Client: The target is hydroxymethylglutaryl-CoA reductase from Chloroflexota, possibly just one domain of it.

Target sequence: MPTMIPTFLLKKLYVKGSFKNTANGFELALQNTLAPGTLLGFSPLKLDGRDIPLDHILIIVNDAPPRRASEISLASPSPFPLNGKVTLRVEDQPLTPGAHRVTVEVNTKEAGTLKIDAEDSIE

Starting nanobody, numbered sequentially along the chain: EVQLVESGGGLVQPGGSLTLSCAASGFTISTYNMAWYRQAPGKKRELVAFIRLDGSGDYMDSVKGRFTISRDNAKNSVYLQMNSLRAEDTAVYYCAAIPGLLSSFSWGQGTLVTVSS

Predicted complex (target, then binder):
């Protein structure tokens, strides 16, 4: 049922305060507080309306080795366990101080496509 | 066999209150997130309230402040306290256990809530 996961729950996946700059860009975190799942792929990530190519995004599930978002597919899926943390490490310009919006669109085996809007500030 | 049994529905005046109960058997709710859904005539089933393993809850906007979801793992039960009921709350209410992503549900039988003057 495509309407079984309402937007107000999807917004809770974003770990508030997790925007931070890294040596090669920035990162943010999601935590799966809903249900165990399987990631089958991503759409290009949006930063303040601008698309970021999947080849520039590393997906880190808990302590597992990083994988490129472009490598996650039906043939090579990624687990997204209950209470698991997914870090999206983005190779791009660092975030400027202030408010930013990142949109993560992911295809899942169990619930289809999920669209997660992360809105937060960085100092 | 896995079973979810909803109860506590009925006819109530606008502004009134009801407590819905959901008794689980055949599994223990302590390792599952739980939710209440509702379905009004001619409308799609919608999530009303969601409660996590740690007892924290989230609500759809139209019921926030009026409804409270709770769980009692020792009694293997989930509750929905509904206050300040309105006509638009009229629906069949369903309890659900969330063993996978929300698309993989174990539905209960439902309990009818009618809010009418």
């Amino acid at each position: 049922m495509p309407t079984m996961i309402p937007t107000f729950l999807l917004k809770k996946l974003y770990v508030k305060g997790s925007f931070k700059n890294t040596a090669n860009g920035f990162e943010l975190a999601l935590q799966n507080t809903l249900a165990p799942g399987t990631l089958l792929g991503f759409s290009p990530l949006k930063l303040d309306g601008r698309d970021i190519p999947l080849d520039h995004i590393l997906i880190i599930v808990n302590d597992a080795p990083p994988r490129r978002a472009s490598e996650i597919s039906l043939a090579s899926p990624s687990p997204f366990p209950l209470n698991g943390k997914v870090t999206l490490r983005v190779e791009d310009q660092p975030l400027t101080p202030g408010a930013h919006r990142v949109t993560v669109e992911v295809n899942t085996k169990e619930a289809g496509t999920l669209k997660i809007d992360a809105e937060d500030s960085i100092e | 066999e896995v079973q979810l049994v909803e109860s506590g529905g009925g006819l109530v005046q606008p502004g009134g209150s009801l407590t819905l109960s959901c008794a689980a058997s055949g599994f223990t709710i302590s390792t599952y997130n739980m939710a209440w859904y509702r379905q009004a005539p001619g409308k799609k089933r919608e999530l009303v309230a969601f409660i996590r393993l740690d007892g924290s809850g989230d609500y759809m906007d139209s019921v926030k402040g009026r409804f409270t979801i709770s769980r009692d793992n020792a009694k293997n039960s989930v509750y929905l306290q509904m206050n300040s009921l309105r006509a638009e709350d009229t629906a069949v209410y369903y309890c659900a256990a969330i063993p996978g992503l929300l698309s993989s549900f174990s539905w209960g039988q439902g309990t009818l809530v009618t809010v009418s003057s």

Consultant: All structures and outcomes here are model predictions, untested by experiment.

Client: Does N33L with L102F disrupt the binder's association with the target?

Consultant: Yes, predicted association is severely disrupted. In the starting binder, N33 in CDR1 hydrogen-bonds to the backbone of target T33 and L34, while L102 in CDR3 rests against target I5. The mutant has no reliable pose. Leucine's side chain cannot make those hydrogen bonds, but either mutation could be responsible.

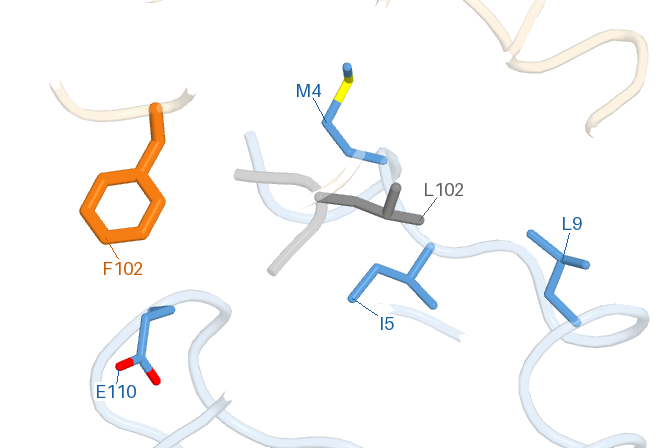
L102F overlaid on the earlier pose, with the old side chain gray, the new one orange, and target M4, I5, L9 and E110 blue. Each close-up shows one of several predicted models, with close polar atoms joined by dashes; the text counts only contacts that most of the models share.

Client: How does G100T alter the way the binder recognises the target?

Consultant: Predicted recognition worsens. Binder G100, in CDR3, only grazes target P36, and with threonine the binder cannot be placed confidently. So faint a contact does not explain the loss.

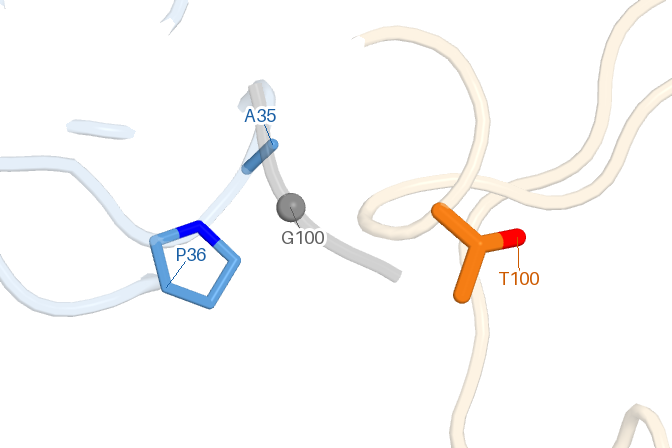
G100T overlaid on the earlier pose, beside target A35 and P36.

Client: Does F50L with D58E do anything to binding at all?

Consultant: Yes, it greatly weakens predicted binding. In the binder's CDR2, F50 lies against target L9 and L34, while D58 meets target F8 and L9 and forms a salt bridge with K12. No dependable pose emerges. Hydrophobicity and charge are preserved, so shape or reach may matter at one or both positions.

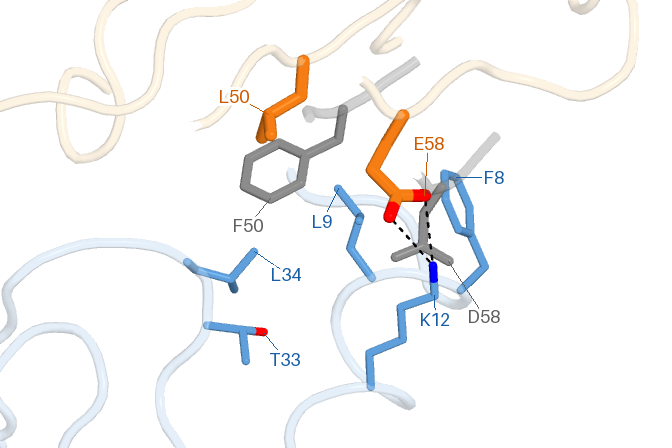
D58E and F50L with target F8, L9, K12, T33 and L34.

Client: Does G100L disrupt association?

Consultant: No, predicted association is essentially unaffected. Glycine's light touch on target P36 gives way to a leucine with no consistent contact, so the added bulk seems to offer nothing. The starting design remains the incumbent.

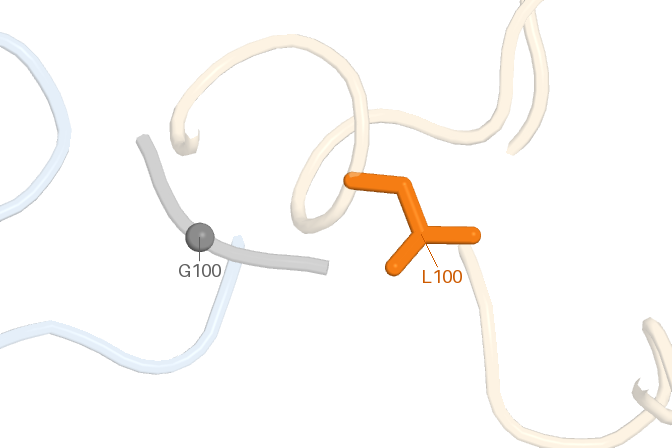
G100L with the old binder overlaid on the new pose and no target residue close enough to draw.

Client: How does L102P alter recognition?

Consultant: Modelled recognition worsens. The incumbent's leucine sits against target I5, whereas the mutant's placement is uncertain. Proline may restrict the CDR3 backbone unfavorably.

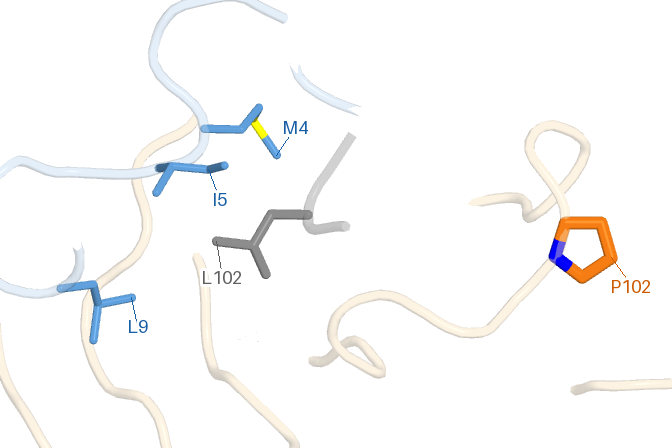
L102P overlaid on the earlier pose, near target M4, I5 and L9.

Client: Does L53K with Y59R do anything to binding?

Consultant: Yes, it is expected to weaken it sharply. The binder's CDR2 residues L53 and Y59 only brush target L82 and F8, respectively, and the mutant has no trustworthy pose. Added positive charge near hydrophobic residues might be unwelcome, but these marginal contacts do not establish a cause.

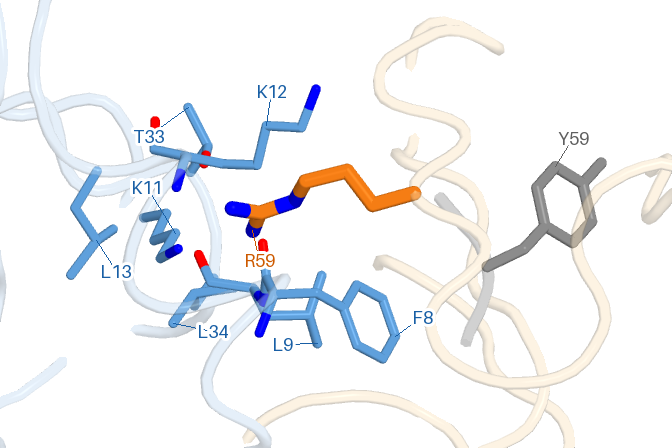
Y59R overlaid on the earlier pose, with target residues including F8, L9, K11 and K12.

Client: Does D58S disrupt the binder's association with the target?

Consultant: Yes, computed association is badly disrupted. Binder D58 lies against target F8 and L9 and pairs with the positive charge of K12. Serine is shorter and neutral, and no reliable pose remains, suggesting that the salt bridge, the packing or both are important.

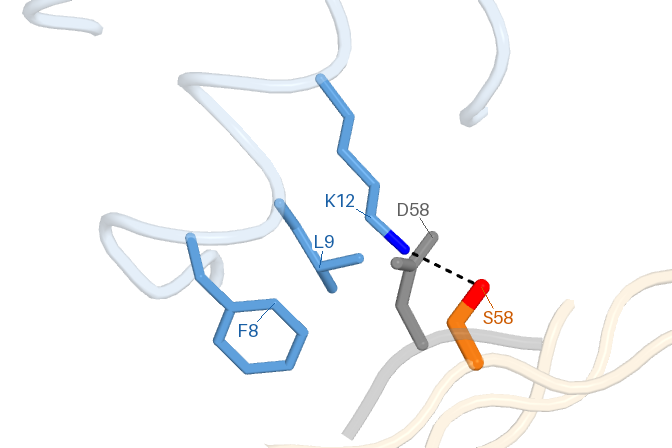
D58S with target F8, L9 and K12.

Client: How does R52L with G100P alter recognition?

Consultant: Predicted recognition becomes much worse. Binder R52, in CDR2, leans on target T33, and G100 skims target P36. The mutant cannot be placed with confidence. Losing a long polar side chain or stiffening CDR3 could each contribute.

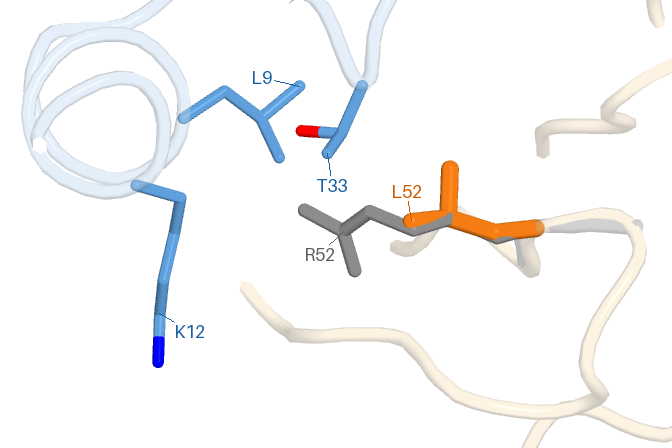
R52L overlaid on the earlier pose, near target L9, K12 and T33.

Client: Does P99L do anything to binding at all?

Consultant: Yes, it greatly strengthens predicted binding, and this mutant becomes the incumbent. Position 99 in CDR3 hardly reaches target P36 as either proline or leucine, but binder L101 gains contact with target L34. The benefit therefore looks indirect: replacing proline may let the loop settle more closely against the target.

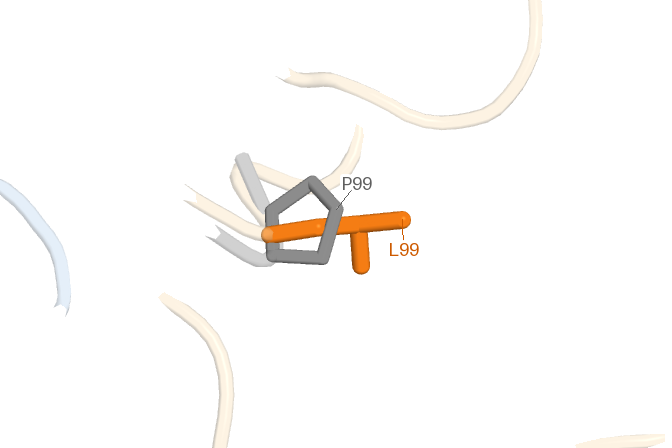
P99L, with no target residue close enough to draw.

Client: Does G100L with L102P disrupt association?

Consultant: Yes, predicted association suffers heavily. In the incumbent, G100 grazes target A35 and P36, while L102 now lies against target P2, T3, M4 and A111. The mutant has no dependable pose. The earlier single mutations cast suspicion on proline, though they come from a different background.

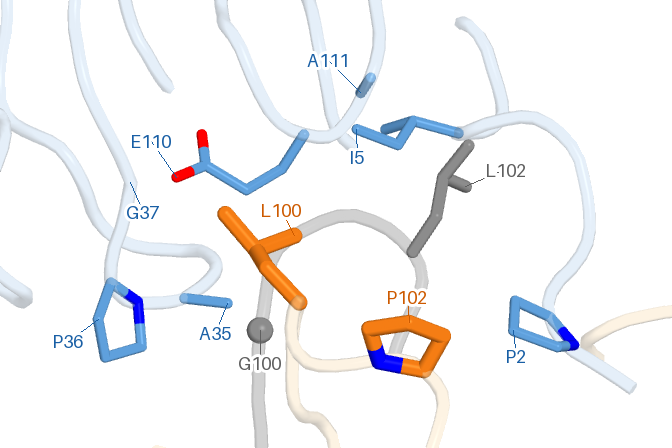
L102P and G100L overlaid on the earlier pose, with target residues including P2, A35, P36 and A111.

Client: How does L99W with G100L change recognition?

Consultant: Modelled recognition worsens greatly. Binder L99 just brushes target P36, and G100 is similarly peripheral to target A35 and P36. The mutant's placement is unresolved. Two larger side chains might distort the loop, but the contacts do not show why it loses.

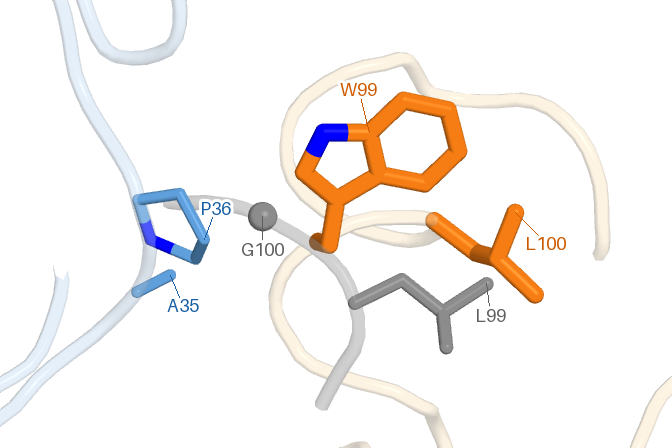
L99W and G100L beside target A35 and P36.

Client: Does I98T with L101I do anything to binding?

Consultant: Yes, predicted binding is far weaker. In CDR3, binder L101 nestles among target I5, L34, A35, G37, T108 and E110, of which isoleucine keeps only A35 and E110. Binder position 98 stays marginal, shifting from target L34 and A35 to A35 and P36. A new hydrogen bond from binder R52 to the target T33 backbone apparently cannot compensate.

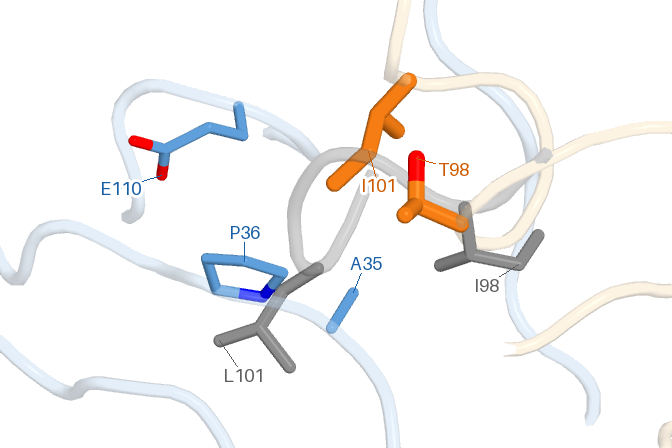
L101I and I98T near target A35, P36 and E110, with the old binder overlaid on the new pose.

Client: Does L101I alone disrupt association?

Consultant: Yes, modelled association is severely disrupted. Isoleucine keeps target A35 and picks up P36 and A111, but loses I5, L34, G37, T108 and E110. It is the same size as leucine but branches closer to the backbone, which probably fits this site less well.

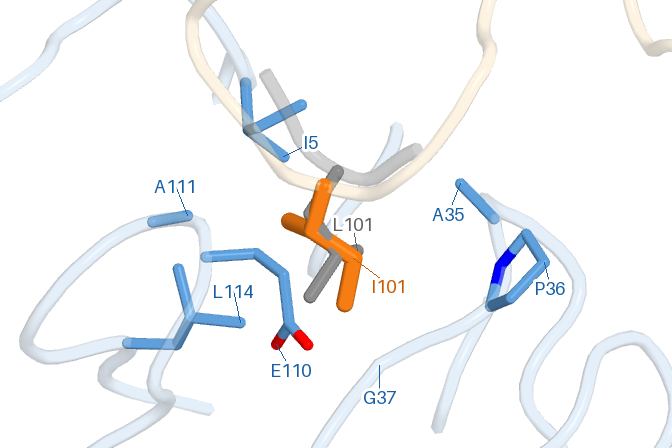
L101I with target residues including I5, A35, P36, G37 and A111.

Client: How does L102G alter the way the binder recognises the target?

Consultant: Predicted recognition improves, and L102G joins P99L in the incumbent. Glycine gives up leucine's contacts with target P2, T3, M4 and A111, and only skims M1 and E110. However, binder L101 now reaches target F80. A small, flexible neighbor may help it seat there.

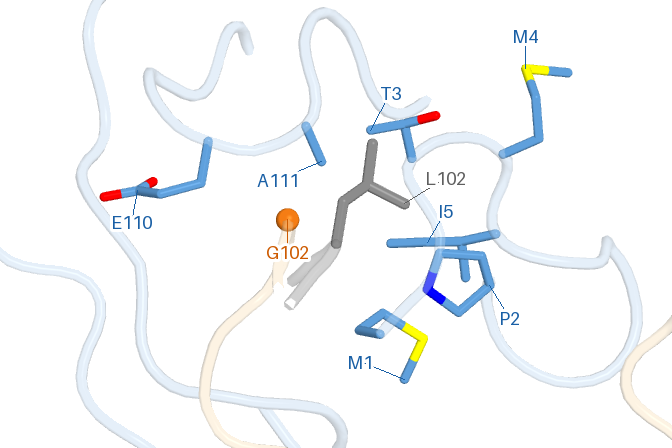
L102G with target residues including M1, P2, M4, E110 and A111.

Client: Does N33Q with R52S do anything to binding?

Consultant: Yes, it weakens computed binding greatly. Binder N33 hydrogen-bonds to the backbone of target T33 and L34; glutamine keeps only the L34 bond, while adding contact with target L82. Binder R52 also touches target T33 and bonds to its backbone, whereas serine has no stable partner. Releasing T33 is a plausible cause, though neither mutation is isolated.

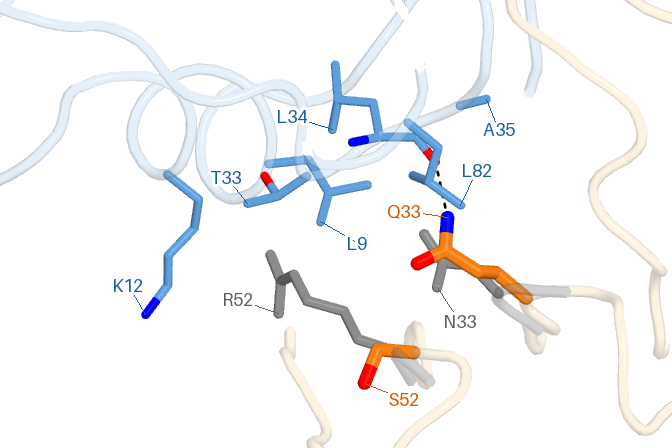
N33Q and R52S with target residues including T33, L34 and L82.

Client: Does L101I disrupt association now that the binder carries G102?

Consultant: Yes, predicted association is again badly disrupted. The backbone hydrogen bond to target P36 survives, as do contacts with A35, G37 and F80, but target L34 and T108 are exchanged for L114. Every L101I mutant loses L34 and T108 at this position, supporting the idea that leucine's shape matters.

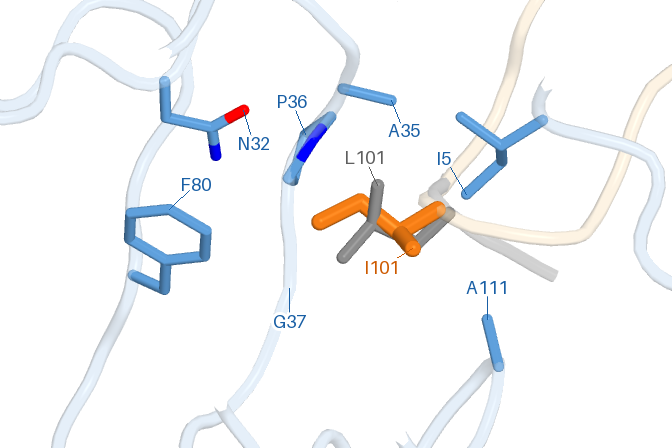
L101I with target residues including A35, P36, G37 and F80.

Client: How does G100T with S104V alter recognition?

Consultant: Predicted recognition improves, and both CDR3 mutations enter the incumbent. Binder T100 keeps glycine's backbone hydrogen bond with target M1 and adds contact with E110. Binder S104 merely brushes target M1, whereas valine presents a hydrophobic surface to P2.

Elsewhere, binder R52 gains a hydrogen bond to target T33, binder D58 gains contact with target L9, and binder L101 gains a backbone bond with target M1 while losing L34. G100T alone is unfavorable in the starting design, so the benefit may depend on valine, the altered loop or both.

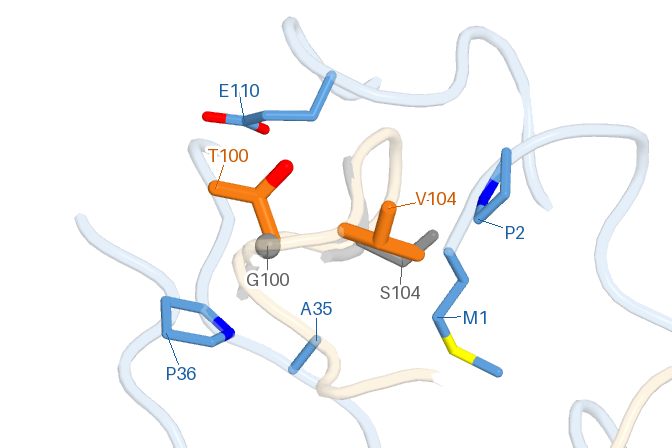
G100T and S104V with target M1, P2, A35, P36 and E110.

Client: Does T100L with G102L do anything to binding at all?

Consultant: Yes, it sharply weakens predicted binding, so the incumbent stays. Binder T100 bonds to the target M1 backbone and rests on E110, while binder G102 lightly touches target M1, P2, E110 and A111. The mutant has no reliable pose. Extra bulk may crowd the loop around the target's N-terminus, but the two effects cannot be separated.

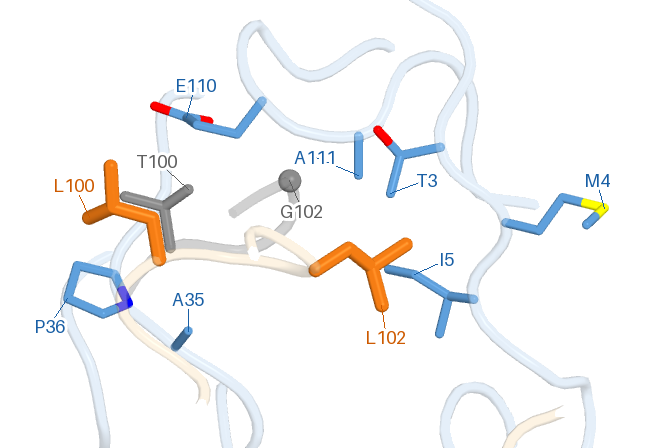
G102L and T100L overlaid on the earlier pose, with target residues including M4, P36, E110 and A111.

Client: Which design comes out best overall?

Consultant: The one carrying P99L, G100T, L102G and S104V. It is predicted to be far better than the start, and its interface is modelled with confidence.

Final sequence: EVQLVESGGGLVQPGGSLTLSCAASGFTISTYNMAWYRQAPGKKRELVAFIRLDGSGDYMDSVKGRFTISRDNAKNSVYLQMNSLRAEDTAVYYCAAILTLGSVFSWGQGTLVTVSS

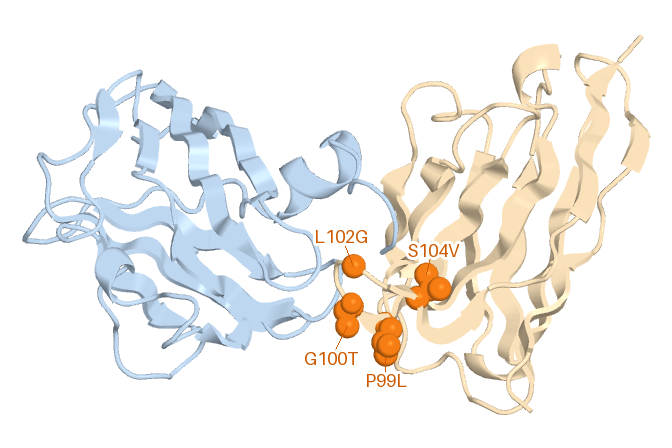
The whole final complex, with the target pale blue, the binder pale orange and side chains that differ from the start as orange spheres.

Client: What does this target want from a binder?

Consultant: The predictions favor polar anchors amid hydrophobic packing. Binder N33 hydrogen-bonds to the backbone of target T33 and L34, R52 bonds to target T33, and D58 pairs with target K12. Of these, only D58 is examined alone. Hydrophobic binder residues L47, F50 and M60 together cover target F8 and L9, while binder Y37, V104 and W107 surround target P2.

In CDR3, they favor leucine at 101, against target I5, A35, G37, F80 and T108. Leucine at 99 and glycine at 102 appear to help through loop shape. Threonine at 100 suits this altered loop alongside valine at 104. The backbones of binder T100, L101 and S103 hydrogen-bond with target M1, which also rests against binder F50 and I98.

The predictions argue against isoleucine at binder position 101, serine at 58 and proline at 102. With less certain attribution, they also disfavor the paired mutations that replace N33 or R52, combine F50L with D58E, put positive charges at 53 and 59, or add bulk at 100 together with 99 or 102.